How can a small protein grip a surface where oily and charged side chains lie side by side? This site, on a sulfotransferase family protein from a Xanthomonadales bacterium, is mostly helical and mixes aromatic rings and leucines with polar groups. A binder must cover the former while finding partners for any of the latter that it cuts off from water.

The target: MLIGKKLIFVHHPRTGGMSVRAYLKRAVPDRYFPEADPGLDDQKKAWLMHQGLEVCFQYANRLGIDPFQVPVLVCIRNPYSLALSGYLYLQQRFGHSLGEKEHSFAAYLENKMSEMDEELLERRAAAQYGPFSHYLTLGGDIIPDNLTIARTESLADDVEAFLKDRIGVKAPRGFPRKNTTRHEHFSKYYGAEEEEIVYRLYRNVFDSGLYGRKSGLTHTSGGD

The starting design, a 64-residue minibinder: MHIPDLDKYSLMDLQEIIKDLRGHIAHLKRRPDAQSPETQELIRQLQEFLKASEEAFNRAMAGN

The predicted pose of the binder on its target:
């Protein structure tokens, strides 16, 4: 999402980006793209909403905006929590078609590993920030200087700091909550097998220090 | 397994199910029992679902 010539928000799916979008619209009044783009239908607008950094920069350039001169916000999420959210999303949208028992969280993770051919998986594993490189870089290993990382785990605080420090505006009260899925704490879904698969999928996220391996898998209740 | 009305799903929904179906098919093909009648029938059902999902995605991208 682009707000005038003032900011770019790159929406990594299932990181709380709908809440961030709603909040940024309140904080920064302007035209919102692609929403205001008369050349795009609703499906294309929705598709553009979840694209990586390169596509967002290409879109800004087509609007006559230098994306290197505009503050950029990207949200990332704990890989274990993110992987579970993908499974629950798929179950919510397609669970009645797939059969809940035949499509377990472990099976979902195995399907994710098998979906990537070895060359694609190898390319993502070699990227400096793993699967997050698509949102944080322009296909290289360098995060642009104008990009700020917000984290789903501290989203309100990180977005408020971005508004203050990079945009220079007062953050509105009442950070919104959107697109929530009811579930137990994500650690309850993880045994050793699920953890190993997510570690392999996100190895470079952990190696780069963006998140710690097994972060958040220490339970806080019912864990004896 | 049942193929829903795929034209009511968003492009993002279709991308996610397509990736999952491709991965499921690939996983089943690598199993030691890949050639069993039960596994081959499941692969066939998943391939049918995948084809329908890809067709729905292409219709949505074309603006139909």
């Amino acid at each position: 999402m682009l707000i005038g010539k003032k900011l770019i928000f790159v929406h990594h799916p299932r990181t709380g980006g709908m809440s961030v979008r709603a909040y940024l619209k309140r904080a920064v009044p302007d035209r919102y793209f692609p929403e205001a783009d008369p050349g795009l239908d609703d499906q294309k607008k929705a598709w553009l909403m979840h694209q990586g950094l390169e596509v967002c920069f290409q879109y800004a350039n087509r609007l006559g905006i230098d994306p290197f001169q505009v503050p950029v916000l990207v949200c990332i999420r704990n890989p274990y929590s993110l992987a579970l959210s993908g499974y629950l999303y798929l179950q919510q949208r397609f669970g009645h078609s797939l059969g809940e028992k035949e499509h377990s969280f472990a099976a979902y993770l195995e399907n994710k590993m098998s979906e990537m051919d070895e060359e694609l998986l190898e390319r993502r594993a070699a990227a400096q920030y793993g699967p997050f490189s698509h949102y944080l870089t322009l296909g290289g290993d360098i995060i642009p200087d104008n990009l700020t990382i917000a984290r789903t785990e501290s989203l309100a605080d990180d977005v408020e700091a971005f508004l203050k420090d990079r945009i220079g505006v007062k953050a509105p009260r009442g950070f919104p909550r959107k697109n929530t899925t009811r579930h137990e704490h994500f650690s309850k879904y993880y045994g050793a097998e699920e953890e190993e698969i997510v570690y392999r999928l996100y190895r470079n996220v952990f190696d780069s220090g963006l998140y710690g391996r097994k972060s958040g898998l220490t339970h806080t209740s019912g864990g004896d | 397994m049942h193929i829903p009305d795929l034209d009511k799903y968003s492009l993002m929904d279709l991308q996610e199910i397509i990736k999952d179906l491709r991965g499921h098919i690939a996983h089943l093909k690598r199993r030691p029992d890949a050639q069993s009648p039960e596994t081959q029938e499941l692969i066939r059902q998943l391939q049918e679902f995948l084809k329908a999902s890809e067709e729905a995605f292409n219709r949505a991208m074309a603006g139909n």

All the structures and binding outcomes here come from computation, and none is measured. Each variant is compared with the incumbent, the best design so far, and every edit is to the binder.

Problem. In the binder's first helix, Gln15 grazes the target's Trp47, Ile17 rests on its Leu90, Phe94 and Leu98, and His24 lies against its Asn111. What do Q15L, I17L and H24A do together?

Solution. Predicted binding is greatly reduced, and no reliable pose emerges. Alanine may give up useful surface at position 24, but the three edits cannot be judged separately.

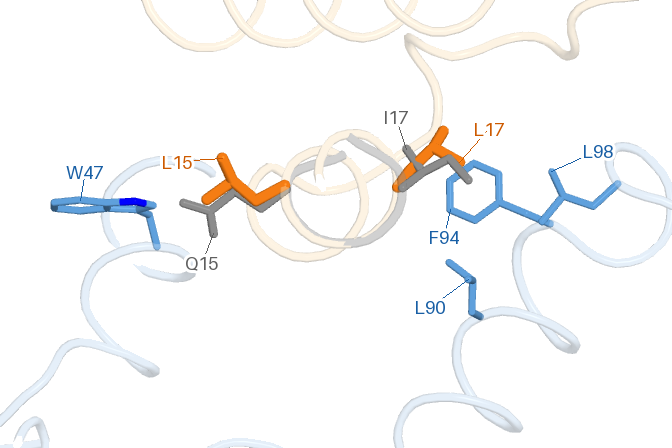
I17L and Q15L, laid onto the earlier pose near target Trp47, Leu90, Phe94 and Leu98, with old side chains gray, new ones orange and the target's blue. The close-ups each come from a single predicted structure, whose polar contacts are dashed; the text goes by what most predictions agree on, which may be fewer bonds.

Problem. In the binder's opening loop, Leu6 brushes target Phe94, while Tyr9 packs against Arg93 and Phe94 and hydrogen-bonds to the Arg93 backbone. Binder Asp13 touches the same pair, forming a salt bridge with Arg93 and also a hydrogen bond with Tyr89. What follows from L6D, Y9R and D13N?

Solution. This variant is expected to be a far weaker binder and cannot be placed with confidence. Removing a negative charge and adding a positive one beside target Arg93 is a plausible cause, though no edit is isolated.

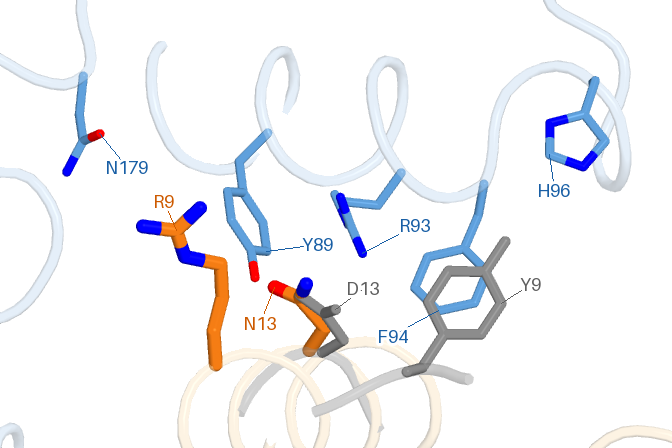
D13N and Y9R, laid onto the earlier pose near target Tyr89, Arg93 and Phe94.

Problem. Binder Gln15 only skims target Trp47. What happens with Q15Y alone?

Solution. The modelled interface deteriorates sharply. Tyr15 finds no lasting partner, and binder His2 and Pro4 lose contact with target Ser97. The contacts do not reveal why the effect travels so far.

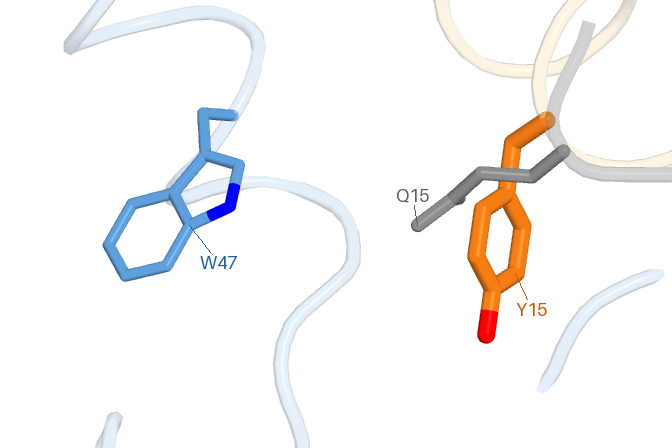
Q15Y beside target Trp47.

Problem. Binder His24 leans on target Asn111. How does the larger ring of H24W fare?

Solution. The edit is predicted to impair binding severely, leaving no trustworthy pose. Perhaps the indole cannot be accommodated among its present neighbours.

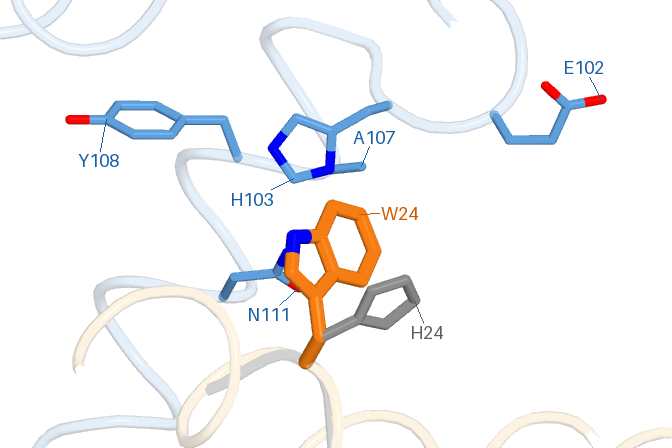
H24W, laid onto the earlier pose near target Glu102, His103 and Asn111.

Problem. Binder Pro4 sits on target Ser97, Met12 on His50 and Tyr89, and His24 on Asn111. What about P4N, M12Y and H24S?

Solution. Predicted binding is much reduced, again without a dependable pose. A looser loop, a bulky ring at 12 or lost surface at 24 could each be responsible.

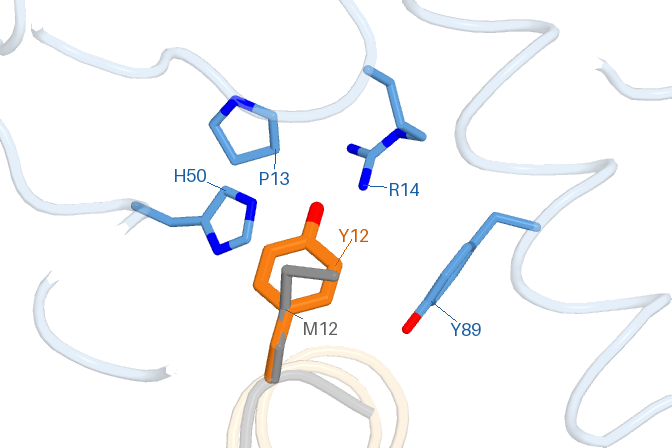
M12Y, laid onto the earlier pose near target His50 and Tyr89.

Problem. Leu42, in the binder's second helix, makes no sustained contact with the target. What does L42K change?

Solution. The result is expected to be a much weaker binder. Yet Lys42 forms a salt bridge with target Glu102, and binder Arg30 gains a hydrogen bond to Ser114. Binder His2 loses its backbone-to-backbone bond with Ser97, which may not explain so large a drop. A new salt bridge is no guarantee.

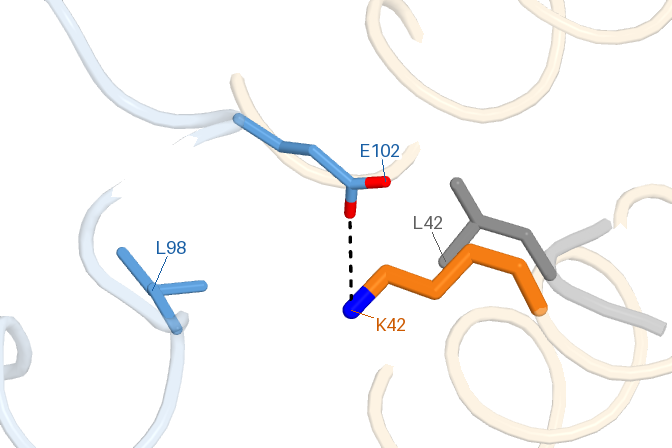
L42K near target Leu98 and Glu102.

Problem. Binder Asp20, in the first helix, touches target Leu90 and hydrogen-bonds to His103 and Asn111. What is the effect of D20Q?

Solution. Predicted binding is improved, and this variant becomes the incumbent. Gln20 packs against Leu90, His103, Tyr108 and Asn111, though without the old hydrogen bonds. A longer, neutral side chain probably fills this partly oily pocket better and costs less to bury.

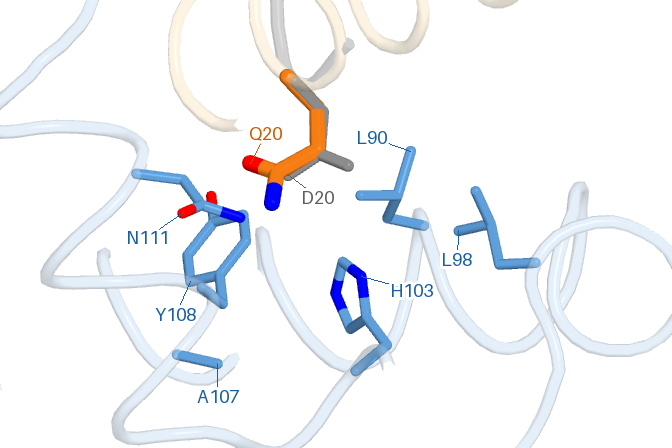
D20Q among target Leu90, His103, Tyr108 and Asn111.

Problem. In the new incumbent, binder Met12 rests on target His50. What comes of M12A?

Solution. The modelled interface deteriorates badly, and no convincing pose remains. A methyl group presumably cannot fill the space that methionine occupies.

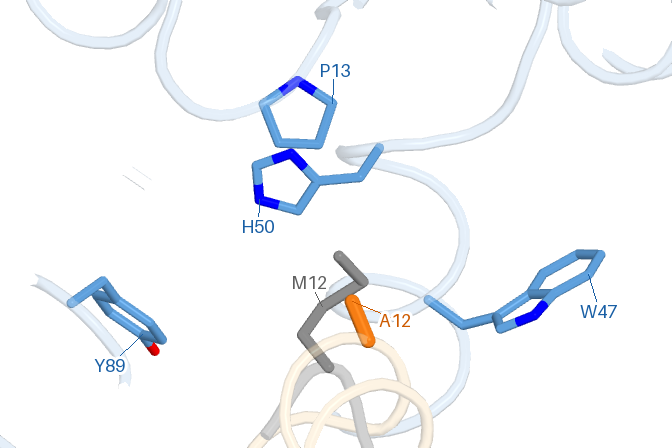
M12A near target Trp47, His50 and Tyr89.

Problem. With Gln20 in place, binder His24 touches target Glu102 and Asn111. What does H24W do now?

Solution. This time it is predicted to improve binding, and Trp24 is carried forward. The indole lies against Glu102, His103 and Asn111, while binder Gln20 gains hydrogen bonds to His103, Asn111 and the Tyr108 backbone. Only D20Q separates this variant from the earlier H24W, so the outcome depends on position 20, one helical turn away. The ring may help hold the glutamine in place.

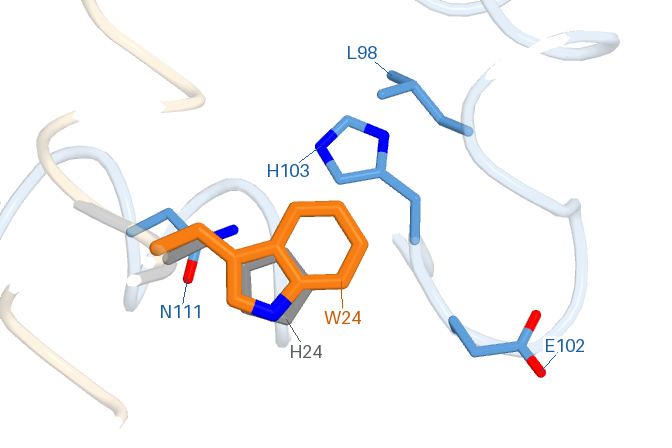
H24W near target Leu98, Glu102, His103 and Asn111.

Problem. Besides making those hydrogen bonds, binder Gln20 packs on target Leu90 and Tyr108. Q20N keeps the amide and removes a methylene. What results?

Solution. Predicted binding is greatly reduced. Asn20 retains only the contact with Leu90. The equally short aspartate made hydrogen bonds in the starting design, but beside Trp24 the amide seems to need glutamine's reach.

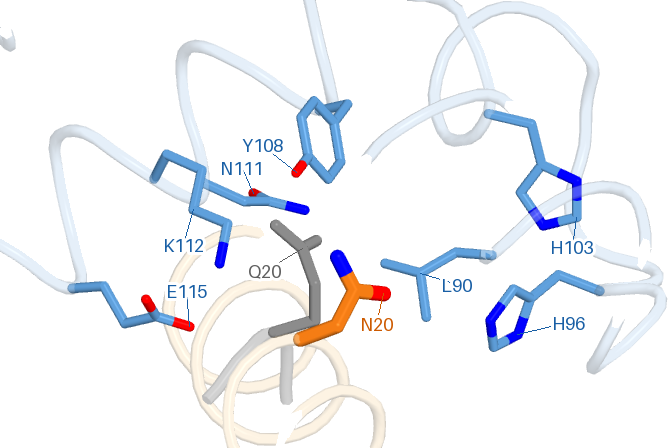
Q20N among target Leu90, His103, Tyr108 and Asn111.

Problem. Binder Lys19, in the first helix, is in slight contact with target Glu115. How does K19S compare?

Solution. Predicted binding is essentially unchanged, so the incumbent stays. Ser19 hydrogen-bonds to Glu115 and binder Arg30 forms a salt bridge with Asp117, but binder Glu16 leaves Tyr89 and Ile17 leaves Leu90. The gains and losses may cancel.

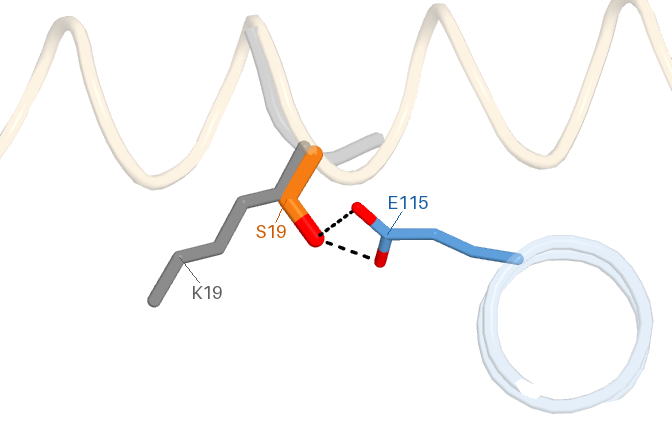
K19S beside target Glu115.

Problem. Binder Gln15 still grazes target Trp47, Ile17 contacts Leu90, Phe94 and Leu98, and Leu42 has no regular partner. What happens when Q15Y, I17L and L42K come together?

Solution. This variant is expected to be a stronger binder, and all three edits enter the incumbent. Tyr15 packs against Trp47, as binder Met12 and Phe57 now do too. Leu17 keeps Phe94 and Leu98, Lys42 forms a salt bridge with Glu102, and the backbone of binder Asp13 hydrogen-bonds to Tyr89. Q15Y and L42K each fared poorly alone in the starting design, so they may depend on one another, on Leu17, or on Gln20 and Trp24. No single edit can claim the gain.

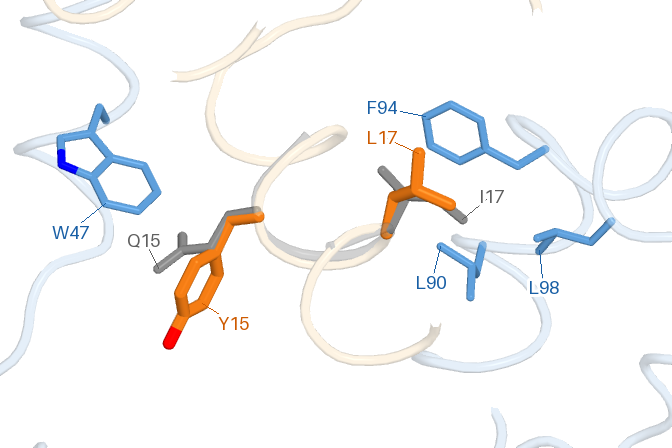
I17L and Q15Y near target Trp47, Leu90, Phe94 and Leu98.

Problem. Binder Gln20 packs among target Leu90, His103, Tyr108 and Asn111, hydrogen-bonding to all but the leucine. What does Q20W do in this pocket?

Solution. The modelled interface deteriorates greatly. Trp20 touches the same residues but makes none of the hydrogen bonds. Binder Asp13 loses its packing on Arg93 and its backbone bond to Tyr89, although His2 gains contact with Ser97 and Tyr9 with Gln43. The bulky ring probably leaves polar groups unpaired and nudges the helix.

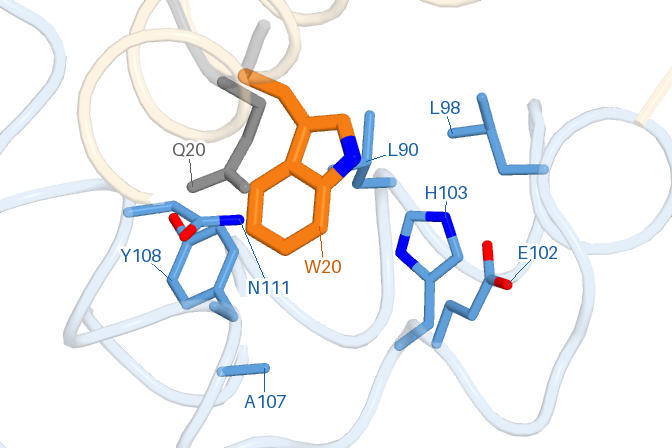
Q20W among target Leu90, His103, Tyr108 and Asn111.

Problem. Gly63, in the binder's tail, lightly touches target Asp41 and Lys44. Does G63T matter?

Solution. Predicted binding is about the same, and the edit is not kept. Thr63 hydrogen-bonds to Asp41 and makes a backbone hydrogen bond with Lys44. At a chain end, likely mobile and wet, such bonds may merely replace bonds to water.

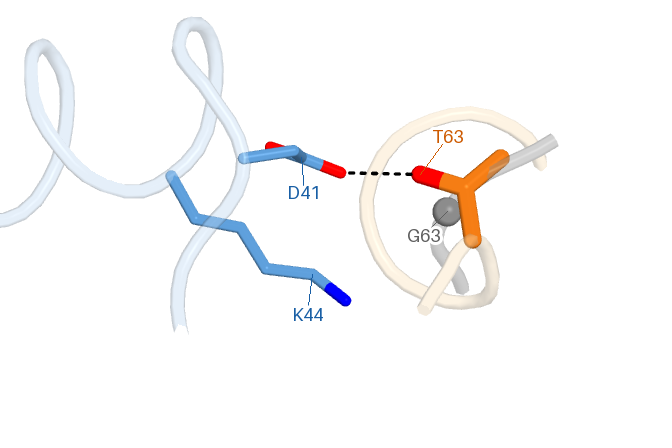
G63T beside target Asp41 and Lys44.

Problem. Binder Leu21, in the first helix, just reaches target Leu98. What follows from L21V?

Solution. The edit is predicted to impair binding greatly. Valine has no stable target contact, and the binder shifts. Its Leu46 and Phe49 gain contact with Leu98 and Phe94 respectively, while Pro4 leaves Ser97, Leu11 leaves Gln43, and Tyr9 loses its bond to the Arg93 backbone. Shorter and less suited to a helix, valine may disturb the binder's own packing.

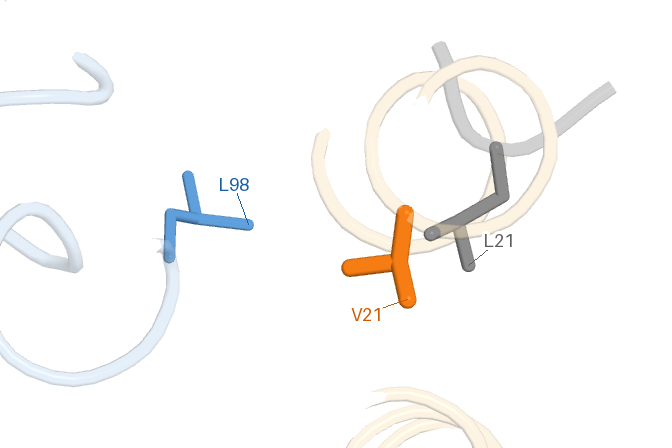
L21V near target Leu98.

The best design overall carries Q15Y, I17L, D20Q, H24W and L42K. It is expected to be a far stronger binder than the starting design, and its interface is modelled with confidence.

Its sequence: MHIPDLDKYSLMDLYELIKQLRGWIAHLKRRPDAQSPETQEKIRQLQEFLKASEEAFNRAMAGN

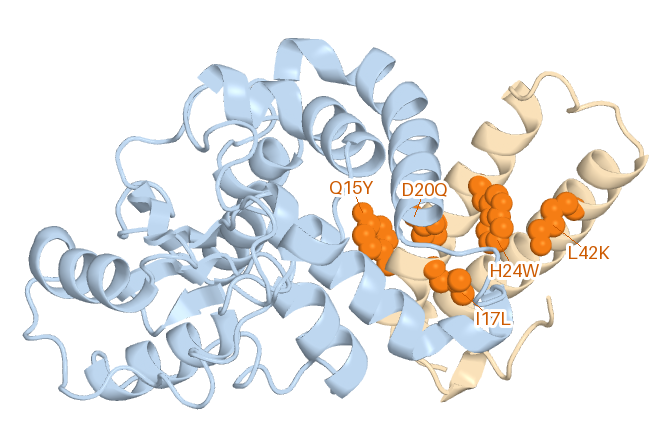
The final complex, with the target pale blue, the binder pale orange and the side chains that differ from the start as orange spheres.

What, then, does this target want? The predictions favor a first helix that carries most of the interface. Binder position 20 does best with glutamine, long and neutral, packing on target Leu90 and hydrogen-bonding to His103, Tyr108 and Asn111. Tryptophan at 24 is favored once that glutamine is present.

Methionine at 12 covers target His50 and Trp47, and leucine at 21 appears to support the pose. Tyr15 against Trp47, Leu17 against Phe94 and Leu98, and Lys42 opposite Glu102 are favored as a set. Binder Tyr9 and Asp13, facing target Arg93, seem worth keeping, although they are changed only as part of a group.

The predictions argue against shortening the side chains at 12, 20 or 21, putting tryptophan at 20, or adding Tyr15, Trp24 or Lys42 singly to the starting design. Extra hydrogen bonds at 19 and 63 bring no clear predicted gain.